Shaping a nanobody against a DUF3168 protein

The target is a DUF3168 domain-containing protein from Burkholderiales, possibly a single domain of it. The binder is a nanobody, numbered sequentially along its chain.

Target sequence: MSMESDLSTLLKTVCPRTFPDVADIGTAPPFIAWQLLGGESLRALDNTALDKRNSYVQVSVYSLTRAESLAKIRAAEEAMCASHAFTCTPMGEPLATYEPDTKLYGAIQRFSIWAAR

Starting nanobody: QVQLQESGGGLVQAGGSLRLSCAKSGRTGDLIQMGWFRQAPGKEREFVAAIRWRTGKTNYADSVKGRFTILRDKGMNTAYLQMNSLEPEDTAVYYCAAIEYDSSTQQYERFWGQGTQVTVSS

Predicted structure:
Amino acid sequence: MSMESDLSTLLKTVCPRTFPDVADIGTAPPFIAWQLLGGESLRALDNTALDKRNSYVQVSVYSLTRAESLAKIRAAEEAMCASHAFTCTPMGEPLATYEPDTKLYGAIQRFSIWAAR
Amino acid sequence: QVQLQESGGGLVQAGGSLRLSCAKSGRTGDLIQMGWFRQAPGKEREFVAAIRWRTGKTNYADSVKGRFTILRDKGMNTAYLQMNSLEPEDTAVYYCAAIEYDSSTQQYERFWGQGTQVTVSS
């Protein structure tokens, strides 16, 4: 199982409408989008692969209310940090946003994840 | 705190042999790999040999294959570099390196020794 597959499966337990990168236009809230942002690139002394890979991941929750967006991003953090599929560390507290065109409240948070290659 | 202490360097005639040792003390996590690099005057540091600590799998730079052997003693946390058929081009400062994985910080860390001089006279 890849880190991406494990992450997608886990985030769907928090919000069934979970998508890589972006949700389709018109997707009913609440929904989650997650995005790979790179990571620390580490190799062994002889430039062969190490057993684990680091990924930076951004998770974005959008909802009709501020309270729900914050509750869901916090539930996502707890689920990710408790997972046995990978090792996740938050890279800060959630950033709150508002999307005027859709009238959705966003909560955005970044994570550092170490997982098997 | 991890420290790597190299020993066994010195002056040797071309065609001779030398054995380097690198003793690791301290620990931040699981030892993943130990290895050797070298740096000749006016050149960049280059990879020589490495050994994966759990499996014993080795890898070598092309320039030393068949002449150098990396060995490990897991009980002593010590890596060795047996250098045979030495050539003047092998003259360099040899640096020991180690990689550990620290599950508490979720990071790999690389450590370096201070280096030991190997001089091969013609």

The site on the target combines loop residues Leu42 to Asp46 and Thr48 to Asp51 with strand residues Lys52, Thr87 and Trp114. All structures and binding changes here are computed predictions, not observations.

1. After Y101W, the binder is predicted to hold the target more tightly than the starting design does. In CDR3, Tyr101 lies against target Lys52. Tryptophan keeps that contact and also reaches target Trp114, so its larger ring probably buries more nonpolar surface. The mutation is carried forward.

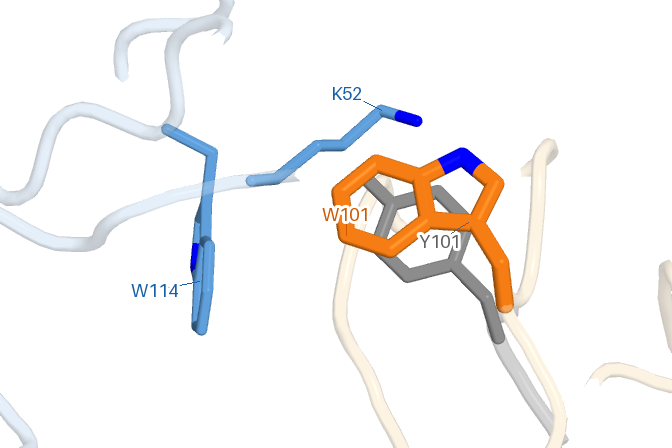
Y101W beside target Lys52 and Trp114, with the old side chain gray, the new one orange and target residues blue. Throughout, dashed lines are the polar contacts of just the one model drawn; the description keeps to bonds found in a majority of the models.

2. With A50F and I99L, predicted affinity falls far below that of the best design so far. CDR2 Ala50 grazes target Leu45 and Asp46, while CDR3 Ile99 packs against target Ala44 and Leu45. The variant cannot be placed reliably on the target. A bulky ring may crowd the loop, or leucine's different branching may spoil the fit; the pair does not tell us which.

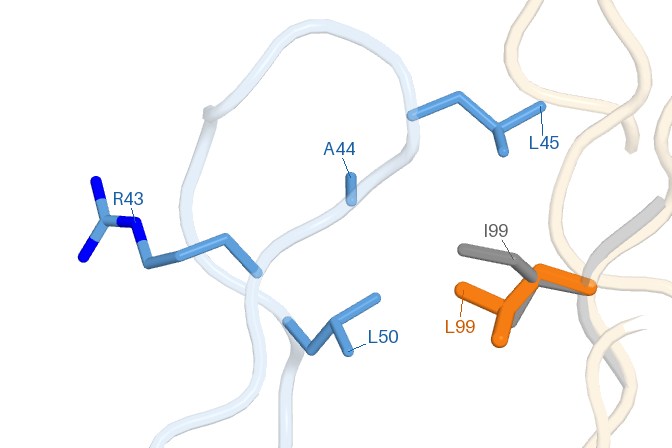
I99L laid onto the earlier design's pose, near target Arg43, Ala44, Leu45 and Leu50.

3. Next is R52T, a predicted step back from the best design so far. CDR2 Arg52 hydrogen-bonds to target Thr48 and the backbone of target Ala49. With threonine, the binding pose becomes uncertain. Threonine can donate a hydrogen bond too, but is probably too short to reach these partners.

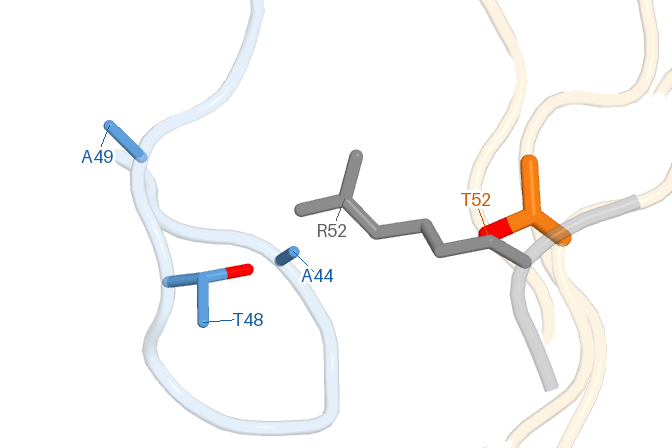
R52T with target Ala44, Thr48 and Ala49.

4. If M34G is introduced, the target is expected to find the binder an essentially unchanged partner. This CDR1 position only brushes target Leu45, as either methionine or glycine, so the side chain seems to add little at the interface. Met34 stays.

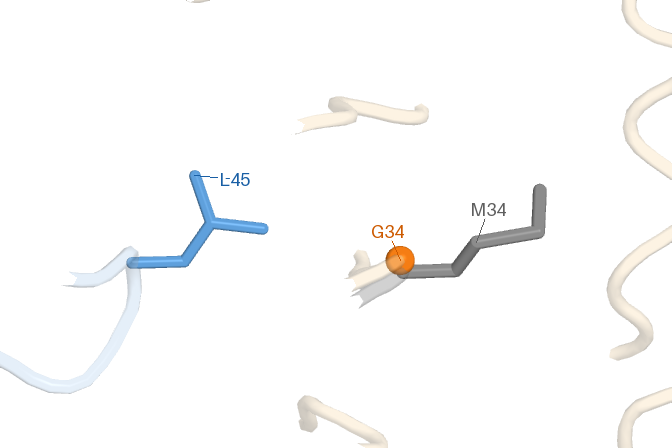
M34G near target Leu45.

5. After Q33E, the modelled grip is looser than that of the best design so far. CDR1 Gln33 rests on target Leu45 and hydrogen-bonds to its backbone and to target Asp46. The glutamate variant has no dependable pose. Glutamate has nearly the same shape, but it lacks the amide's hydrogen-bond donor and would likely bring a negative charge close to that aspartate.

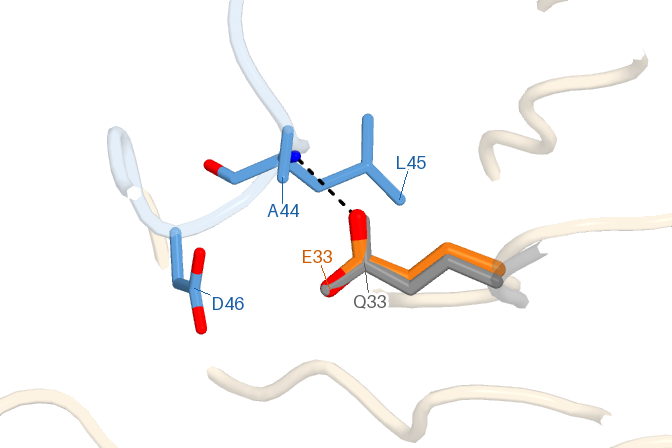
Q33E with target Ala44, Leu45 and Asp46.

6. With A97R and R110F, both in CDR3, predicted affinity improves over the best design so far. Position 97 contacts target Leu45 as either alanine or arginine. Arg110 touches that leucine and hydrogen-bonds to the backbone of target Arg43; Phe110 gives up the bond but lies against both Leu42 and Leu45 of the target. Fuller nonpolar cover of these leucines is a plausible explanation, though neither mutation can be credited alone. Both are carried forward.

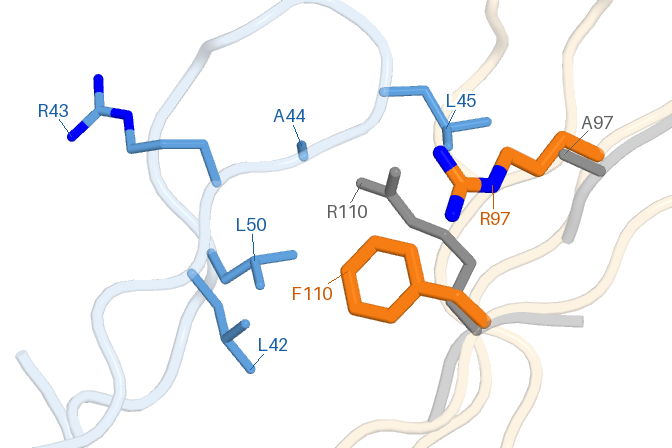
R110F and A97R with target Leu42, Arg43, Ala44, Leu45 and Leu50.

7. Next is Q106V, a predicted improvement on the best design so far. CDR3 Gln106 packs against target Thr87, and its backbone hydrogen-bonds to target Trp114. Valine preserves both interactions and adds packing against the tryptophan. A compact, nonpolar side chain seems to suit this strand surface better than a flexible amide. The mutation is kept.

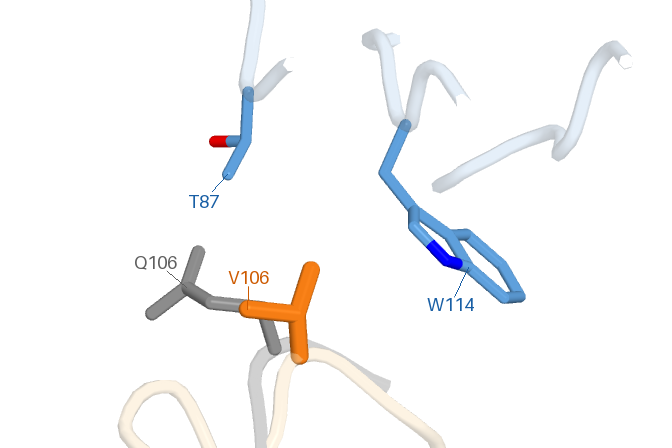
Q106V beside target Thr87 and Trp114.

8. If R52G is introduced, the target is expected to find the binder a looser partner than the best design so far. The hydrogen bonds from binder Arg52 to target Thr48 and Ala49 disappear, and glycine makes no lasting contact in their place. Together with the threonine result, this suggests that the position needs a long hydrogen-bond donor.

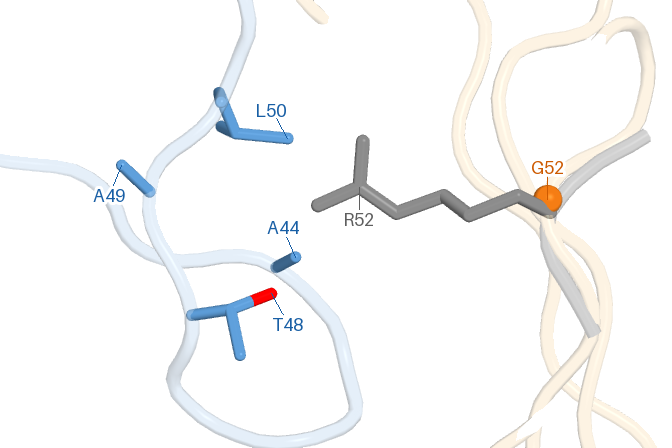
R52G with target Ala44, Thr48, Ala49 and Leu50.

9. After T28G and Q107R, the binder is predicted to hold on about as tightly as the best design so far. CDR1 position 28 has no persistent target contact before or after. In CDR3, Gln107 skims target Trp114, whereas Arg107 forms a salt bridge with target Glu40. The new charge pair brings no net gain in this combination, and neither mutation is kept.

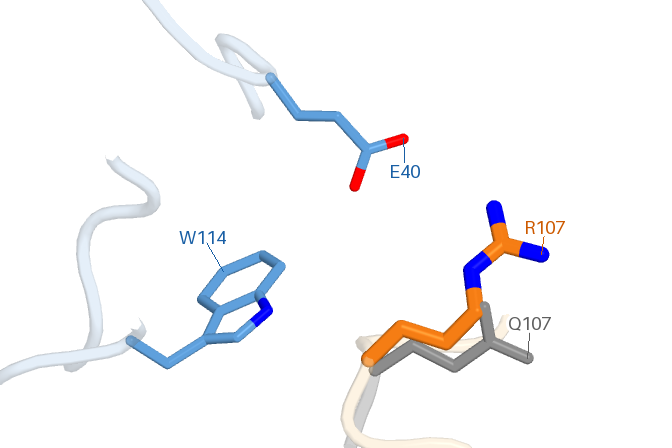
Q107R with target Glu40 and Trp114.

10. With I32V, predicted affinity remains about that of the best design so far. Both isoleucine and valine at this CDR1 position make only glancing contact with target Leu50, so trimming a methyl group probably costs little. Ile32 stays.

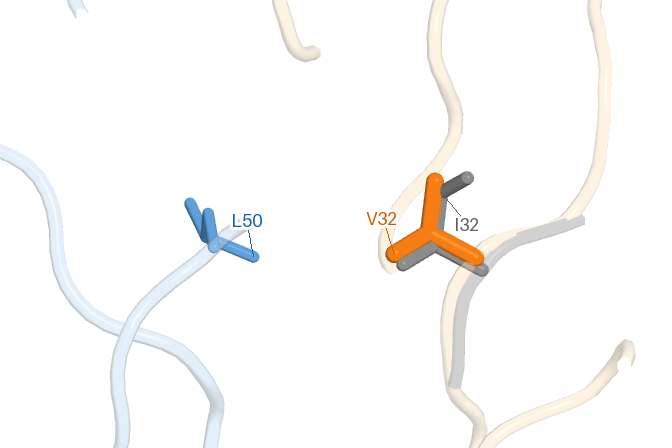
I32V near target Leu50.

11. Next is Y108R, a large predicted regression from the best design so far. CDR3 Tyr108 nestles among target Leu42, Leu50, Lys52 and Trp114 and hydrogen-bonds to the backbone of that lysine. With arginine, no convincing complex emerges. The ring probably fills a largely nonpolar niche, where a flexible, positively charged chain would fit poorly and could be repelled by the lysine.

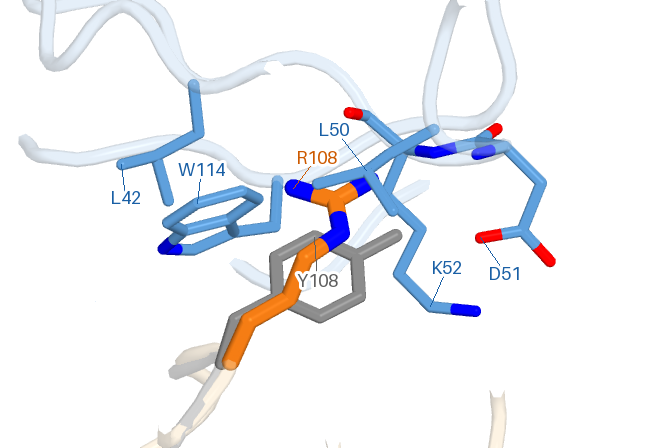
Y108R laid onto the earlier design's pose, among target Leu42, Leu50, Asp51, Lys52 and Trp114.

12. If Q107R is introduced alone, the target is expected to bind it much as it binds the best design so far. Again a light touch on target Trp114 gives way to a salt bridge with target Glu40. Such pairs often earn little at an interface's edge, because both charges must give up contact with water, and that may apply here. Gln107 stays.

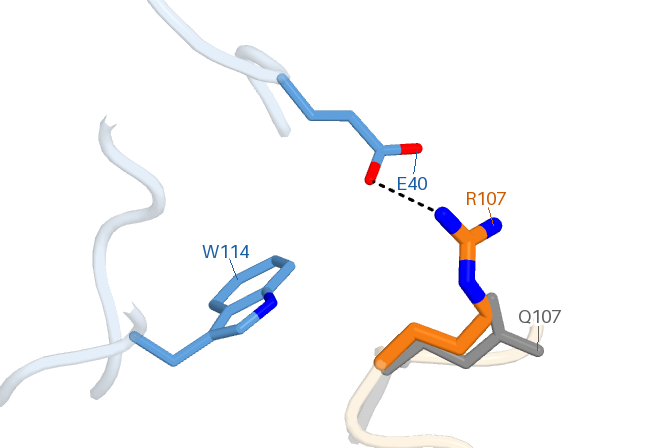
Q107R on its own, with target Glu40 and Trp114.

13. After I32V and Q107R together, the computed hold is about the same as that of the best design so far. Binder Val32 still only brushes target Leu50. This time binder Arg107 merely grazes target Trp114, as glutamine does, and the salt bridge is absent, which suggests it is not a dependable contact. Neither mutation is kept.

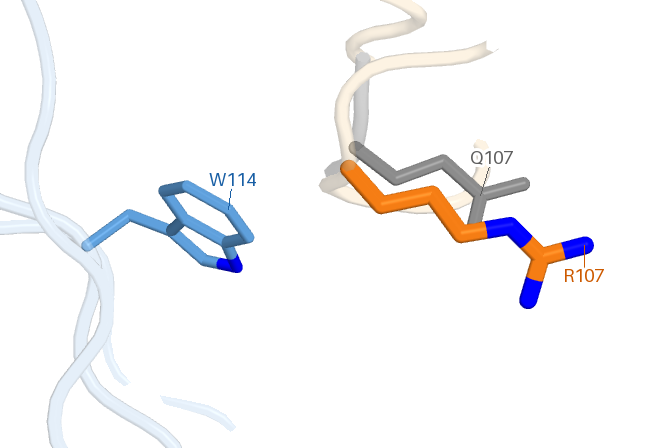
Q107R near target Trp114.

14. With T105N, predicted affinity stays level with the best design so far. Neither threonine nor asparagine at this CDR3 position engages the target consistently, so exchanging these small polar groups probably leaves the interface undisturbed. Thr105 stays.

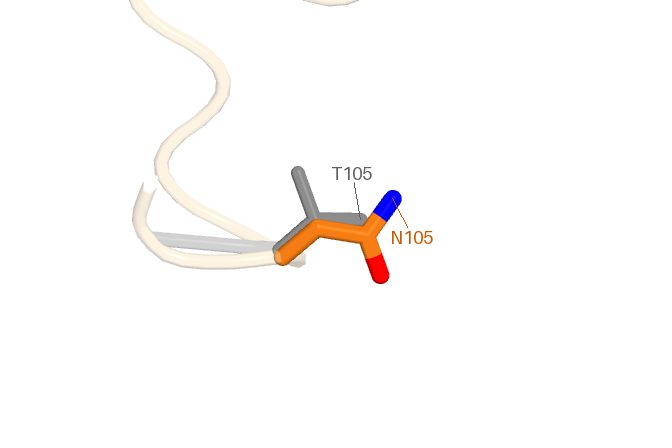
T105N, with no target residue close enough to be drawn.

15. Next is G35W, a steep predicted decline from the best design so far. CDR1 Gly35 just touches target Leu45, and the tryptophan variant has no trustworthy pose. Glycine's lack of a side chain probably leaves room for that leucine, which a large indole ring would take away. A faint contact, then, need not mean spare space.

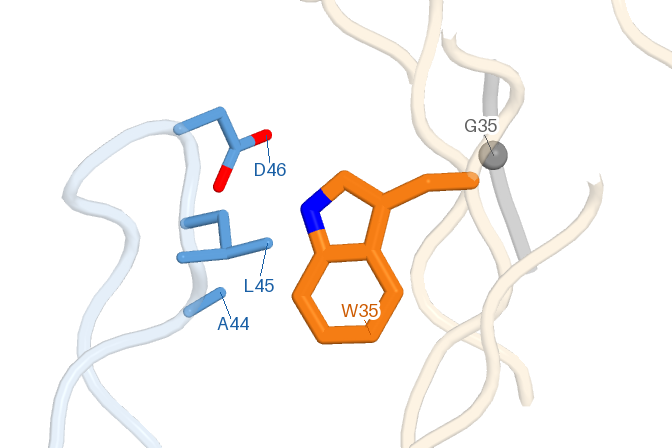
G35W with target Ala44, Leu45 and Asp46.

16. If N59S and V106I are introduced, the target is expected to find the binder about as tight a partner as the best design so far. In CDR2, Ser59 packs against and hydrogen-bonds to target Asp46, just as Asn59 does. In CDR3, Ile106 keeps valine's packing on target Thr87 and Trp114 and the backbone bond to the latter. Binder Ala50 also settles against target Leu45. The swaps seem to preserve the relevant chemistry, but neither is carried forward.

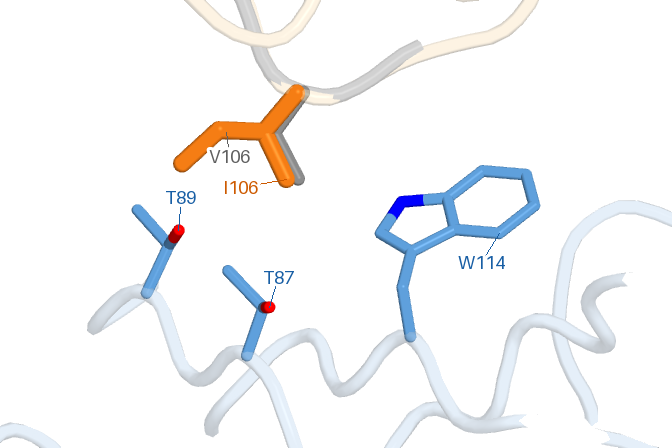
V106I with target Thr87, Thr89 and Trp114.

17. After S104E, the binder is predicted to hold on about as tightly as the best design so far. This CDR3 position makes no sustained target contact with either side chain, so the added charge presumably faces solvent. Ser104 stays.

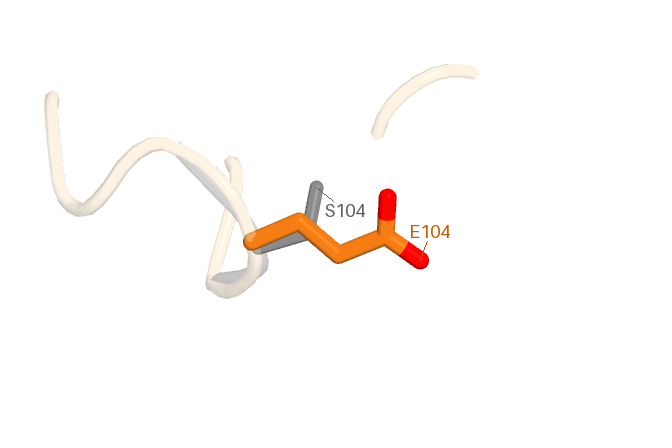
S104E, with no target residue near enough to be drawn.

The best design overall comes from round 7 and carries A97R, Y101W, Q106V and R110F. It is predicted to bind far better than the starting nanobody, with a confidently modelled interface.

Final nanobody: QVQLQESGGGLVQAGGSLRLSCAKSGRTGDLIQMGWFRQAPGKEREFVAAIRWRTGKTNYADSVKGRFTILRDKGMNTAYLQMNSLEPEDTAVYYCRAIEWDSSTVQYEFFWGQGTQVTVSS

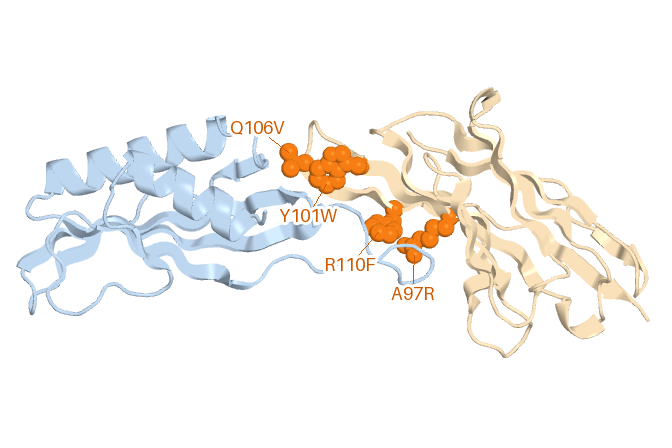
The whole final complex, with the target pale blue, the binder pale orange and side chains that differ from the start as orange spheres.

What does this target want from a binder? The predictions favor a close-fitting cradle for target Leu45, formed by binder Gln33, Arg97, Ile99 and framework Phe37 and Phe47, with Gly35 left small. Along the same target loop, they favor hydrogen-bond donors: a neutral amide at binder position 33, a long arginine at 52 for target Thr48 and Ala49, and asparagine or perhaps serine at 59 for target Asp46.

Around target Leu42, Lys52 and Trp114, the predictions favor aromatic and nonpolar CDR3 side chains: Tyr108 in the middle, Trp101 against the lysine and tryptophan, and valine or perhaps isoleucine at 106 against target Thr87 and Trp114. Binder Phe110, favored together with Arg97, rests on target Leu42 in the final model.

The predictions argue against bulk at binder position 35, negative charge at 33, a short side chain at 52, arginine at 108, and A50F combined with I99L. The changes tried at binder positions 28, 32, 34, 104, 105 and 107 offer no predicted gain, even when they add a salt bridge.